# Substitutions in a nanobody against a response regulatory domain

The starting design was a nanobody (VHH) modeled against a response regulatory domain-containing protein from unclassified Gemmatimonadota.

Target: MGKRVLLVTADLLFRSKLAAVVAAAGGEVTRDEATCDLAVLELPGPAADRVGELVRRRVPVLAFGSHVRPEALRAAREAGATAVPNSQVETRLRELLNG

Starting nanobody: QVQLVETGGGLVQAGGSLRLSCATSGFTFKPALMGWYRQAPGKERELVASITLFGSTLYADSVKGRFTISRDNAKNTISLEMNSLKPDDTAVYYCNIRLLRGEGRDNWGQGTQVTVSS

Co-folded model of the target and the binder:
Amino acid sequence: MGKRVLLVTADLLFRSKLAAVVAAAGGEVTRDEATCDLAVLELPGPAADRVGELVRRRVPVLAFGSHVRPEALRAAREAGATAVPNSQVETRLRELLNG
Amino acid sequence: QVQLVETGGGLVQAGGSLRLSCATSGFTFKPALMGWYRQAPGKERELVASITLFGSTLYADSVKGRFTISRDNAKNTISLEMNSLKPDDTAVYYCNIRLLRGEGRDNWGQGTQVTVSS
């Protein structure tokens, strides 16, 4: 089973950890928004504007960011994403990929 | 095999309420997304409401404040509470699930008719 996961984060530690979760679940990380099955997006950041389009295409979106700046998380939830603090993103990604 | 069975459709007068339900089964892993779509004659199927595995919801602008989606992951059901119904809500309503693991990414029910008379 191959899952193509769009992963957008500028943080090298998050990129490494989340990519490992994807690989362990048999998926692959992609940069191709058009063909991804799931998107994992750091907030704030350039991908924040893409949440609405991804949701419209029925792509599940997991957004993550700092708990001390809740407005970005709130906006992503209003756009239809699951949005969690940084500390929860790895756990939530495992839950999404493993059900 | 994945099965989706919608119930709760029917005929109702404008201003009335209906509750749709969808029983889902046949998957190993909980769906990443579940939702309700509708299609009126001569129109394209459109999103009404969706809900993620973790409870985040999205609604079409035309139904915000009137419709409420919910999911019960233990029973594998989703529901759509429809209030203040309008003739423009008349359509066949389809239940949908999207799986990230396993076979069959998108799965659709056969639909249930909702008719709102003026």

Numbering is sequential along each chain, not by an antibody scheme. All structures and effects on binding were computed, and none has been tested experimentally.

In CDR1, A32 and L33 rested on target P60. In CDR2, L53 and F54 covered target L96, while T52 and S56 made hydrogen bonds. CDR3 laid L100 against target L38 and L96 and formed salt bridges to target D37 and R58, the latter also flanked by framework Y37 and W108.

Each mutant was made from, and compared with, the incumbent: the best design so far.

## L33R

L33R gave a much poorer predicted binder. Leucine had lain against target R58 and P60, whereas the mutant had no reliable pose. Arginine probably suited neither the nonpolar proline nor the neighboring positive charge.

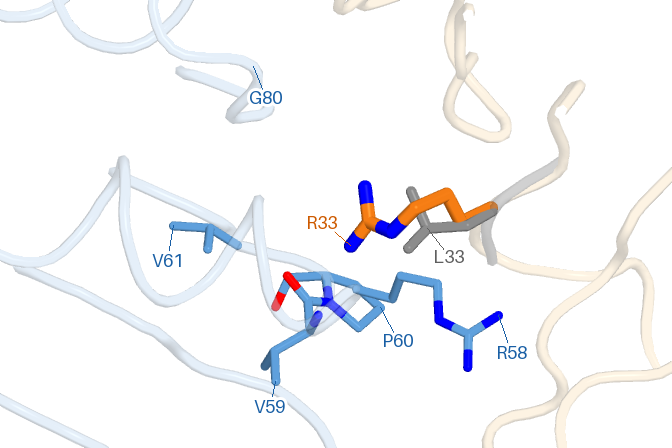
L33R overlaid on the earlier pose near target R58, V59 and P60, with the old side chain gray, the new orange and the target blue. Only one of the repeated predictions is pictured each time, with dashes for its possible hydrogen bonds; the text goes by what most predictions agree on, which may be fewer bonds.

## L33D

L33D also made a far poorer predicted binder. Aspartate might have paired with target R58, yet no dependable pose emerged. With both charges disfavored, leucine's nonpolar packing seemed to be what mattered.

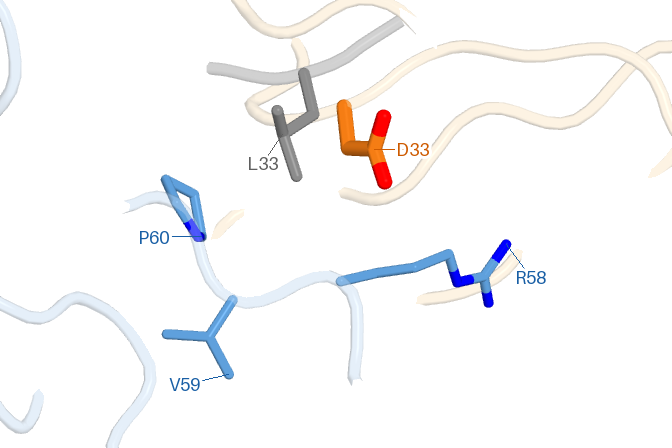
L33D beside target R58, V59 and P60.

## R98K

R98K yielded a better predicted binder and became the incumbent. Arginine had hydrogen-bonded to the backbone of target R58, bringing like charges together. Lysine instead lay against target P60 and formed a salt bridge with target D37, plausibly trading repulsion for attraction.

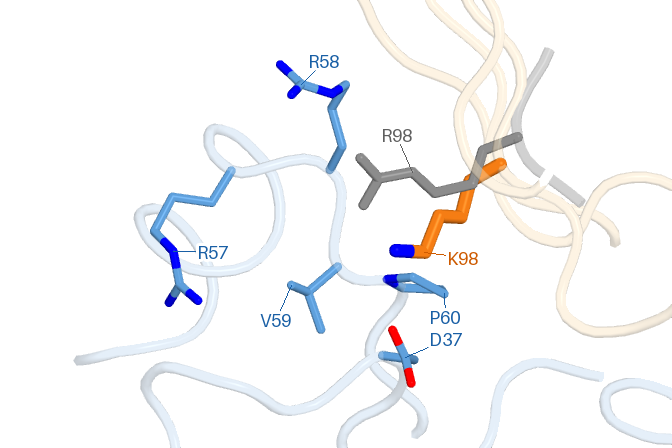
R98K among target D37, R58 and P60.

## K30R and N96D

Together, K30R and N96D produced a much better predicted binder, and both were kept. Binder K30 had only grazed target G99; arginine packed against it and hydrogen-bonded to its backbone. Binder D96 retained asparagine's contact with target R58 and added a salt bridge, while binder D106 lost its own. Either substitution, or both, could account for the gain.

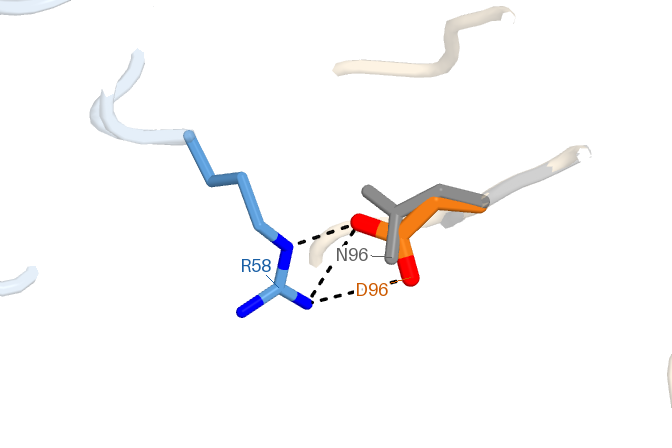
N96D next to target R58.

## S56Q

With S56Q, the mutant was about as good a predicted binder as the incumbent, which stayed. Serine had hydrogen-bonded to the backbone of target A81. The longer glutamine bonded to that of target R77 and touched target G80, apparently an even exchange.

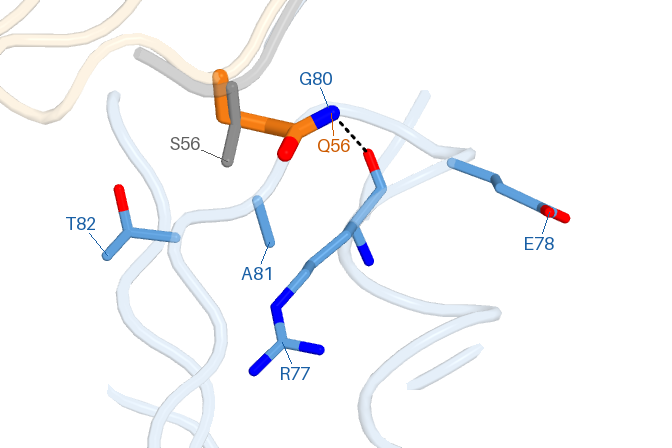
S56Q near target R77, G80 and A81.

## L53V

The L53V mutant was a far poorer predicted binder. Leucine had packed against target L96, which the shorter valine scarcely reached. Binder R30 also lost target G99, and binder F54 lost target E95, suggesting that leucine's reach helped seat both loops.

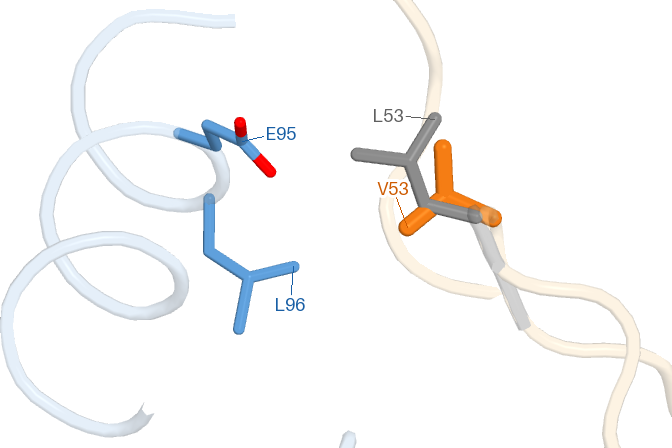
L53V facing target E95 and L96.

## R30Q

R30Q resulted in a much poorer predicted binder. Arginine's hold on target G99 gave way to no persistent contact, and binder L53, F54 and L100 each lost some packing. Arginine may have anchored this edge through its long reach and hydrogen-bonding guanidinium group.

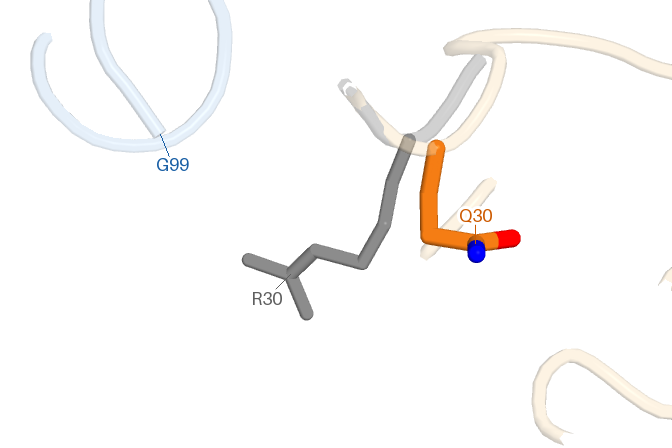
R30Q near target G99.

## D96N and L100H

Combining D96N with L100H gave a far poorer predicted binder. No trustworthy pose was found. The pair removed the charge that bridged to target R58 and put a polar ring where leucine had met target L38, L96 and L97. Their separate costs could not be determined.

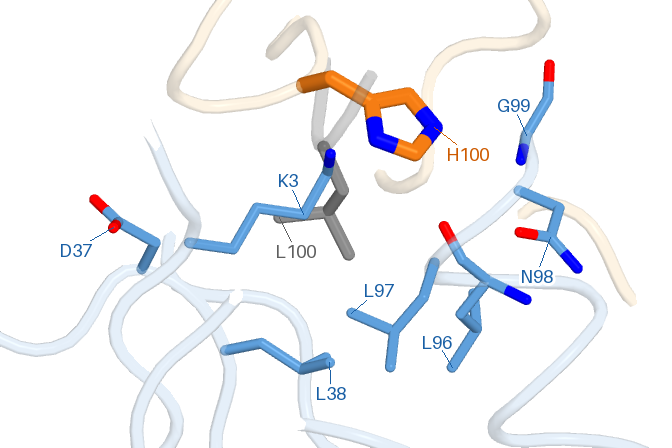
L100H near target D37, L38, L96 and L97.

## T57V and L99D

A much poorer predicted binder came from T57V with L99D. Before and after, binder position 57 only brushed target R77, E78 and G80, and position 99 only brushed target K3. Elsewhere, binder R30 lost its hydrogen bond and L53 its packing on target L96. The substituted residues' own contacts did not explain the result.

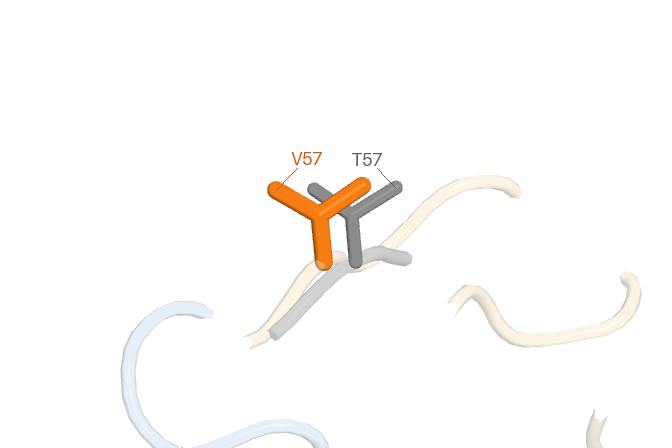
T57V, with no target residue close enough to be drawn.

## A32S

A32S made the nanobody a far poorer predicted binder. Serine still touched target P60, as alanine had, but binder R30 lost target G99 and binder L100 lost target L97. A hydroxyl may have been awkward in this close, nonpolar contact.

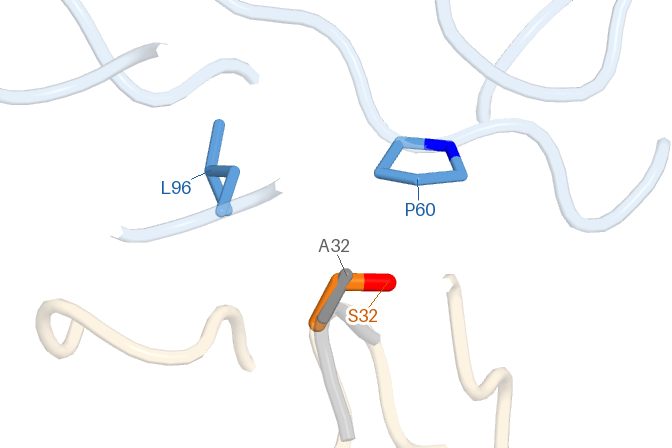
A32S beside target P60 and L96.

## F54T and R101S

The mutant carrying F54T and R101S was a much poorer predicted binder. Phenylalanine had spread across target T82, R92, E95 and L96; threonine merely skimmed T82 and R92. At binder position 101, hydrogen bonding shifted from target N98 to G99, which binder R30 no longer held. Losing the aromatic surface was a plausible cause, but it was not isolated.

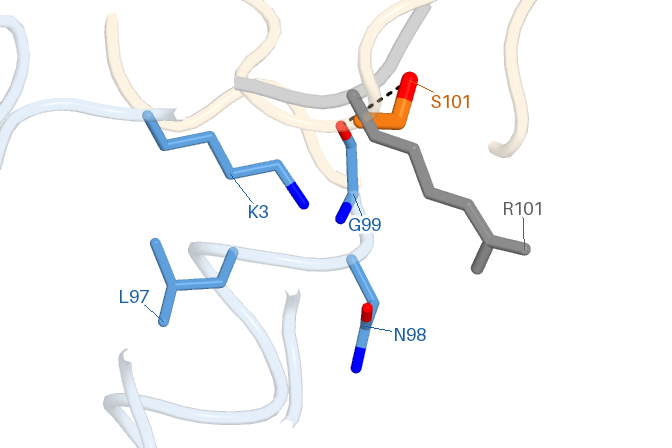
R101S near target L97, N98 and G99.

## A32Y and L58D

Pairing A32Y with L58D led to a far poorer predicted binder. The complex could not be modeled convincingly. Tyrosine may have crowded target P60, while aspartate put a charge where binder L58 had packed against nonpolar target V55 and A79. Either could have been responsible.

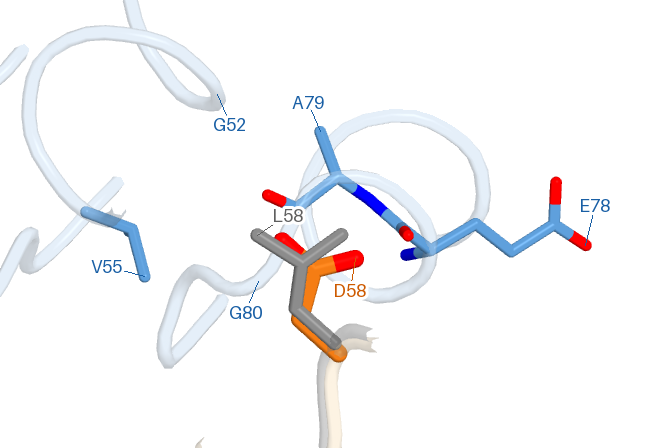
L58D overlaid on the earlier pose near target V55, E78 and A79.

## F54L and K98Y

F54L plus K98Y likewise gave a much poorer predicted binder. Its placement on the target was uncertain. Leucine offered target L96 and its neighbors less surface than phenylalanine, and tyrosine could not replace lysine's salt bridge to target D37, though neither effect was tested alone.

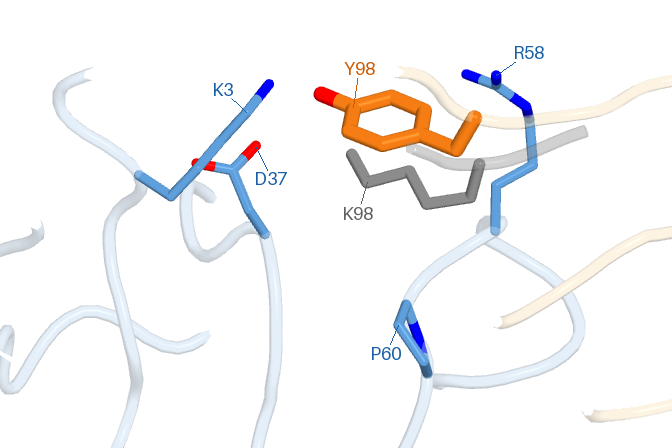
K98Y overlaid on the earlier pose near target D37, R58 and P60.

## A32F

On its own, A32F was a far poorer predicted binder. Alanine had fitted against target P60, but phenylalanine yielded no credible pose. Taken with the serine and tyrosine mutants, this suggested a site needing both small size and nonpolar character.

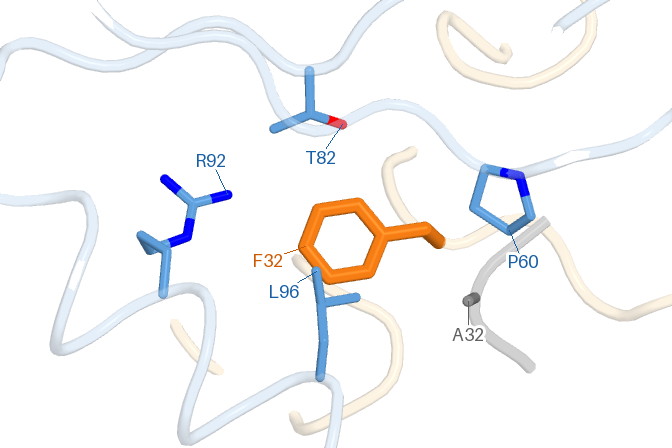
A32F among target P60, T82, R92 and L96.

## T52A

T52A produced a better predicted binder, which replaced the incumbent. Threonine had hydrogen-bonded to target T82, whereas alanine made only glancing contact with target G80 and T82. The contacts did not explain the gain; perhaps the bond had not repaid the cost of shedding water from a hydroxyl.

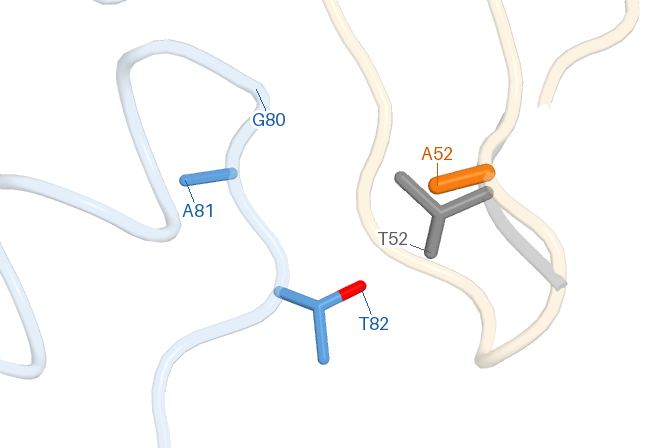
T52A near target G80, A81 and T82.

## L100V

With L100V, the design became a much poorer predicted binder. Leucine had spanned target D37, L38, P60, L96 and L97. Valine kept L38 and picked up target K3 but lost the rest, probably because it was too short to fill this largely hydrophobic site.

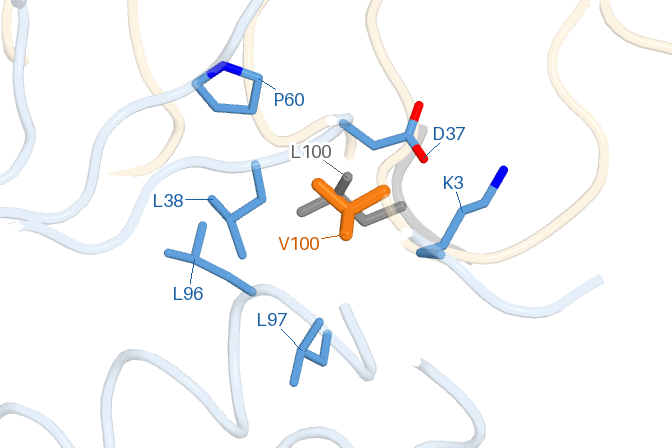
L100V among target K3, L38, P60, L96 and L97.

## D96Y

D96Y was a poorer predicted binder. Tyrosine still lay against target R58, but aspartate's salt bridge was gone, as was the backbone hydrogen bond from binder I97 to that arginine. New hydrogen bonds from binder Y37, K98 and L100 apparently did not compensate, pointing to the value of a negative charge here.

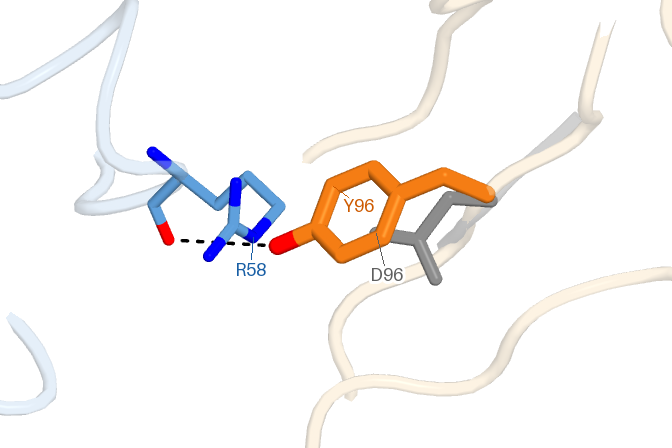
D96Y beside target R58.

## The final design

The best design carried K30R, T52A, N96D and R98K. It was a far better predicted binder than the start, with a confidently modeled interface.

Final nanobody: QVQLVETGGGLVQAGGSLRLSCATSGFTFRPALMGWYRQAPGKERELVASIALFGSTLYADSVKGRFTISRDNAKNTISLEMNSLKPDDTAVYYCDIKLLRGEGRDNWGQGTQVTVSS

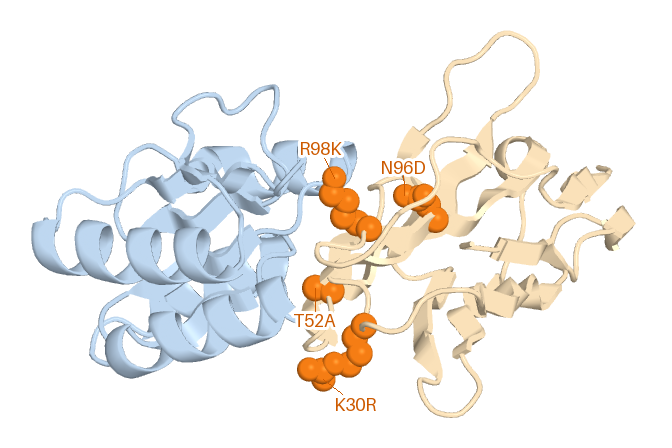
The final complex, with the target pale blue, the binder pale orange and side chains that differ from the start as orange spheres.

## What this target wants from a binder

The predictions favored closely fitted nonpolar side chains over target L38, P60 and L96: alanine at binder position 32 and leucines at 33, 53 and 100. Binder F54, L58 and R101 also made interface contacts, although they were changed only in pairs, leaving their individual importance uncertain.

Around this patch, the models favored complementary charges, with binder D96 facing target R58 and binder K98 facing target D37, along with arginine at binder position 30 reaching target G99. Alanine was preferred to threonine at binder position 52 despite a lost hydrogen bond, and serine and glutamine served about equally at 56.

The predictions argued against charge at binder position 33, a hydroxyl or aromatic ring at 32, shortening leucine to valine at 53 or 100, and replacing R30 or D96 with the neutral residues tried.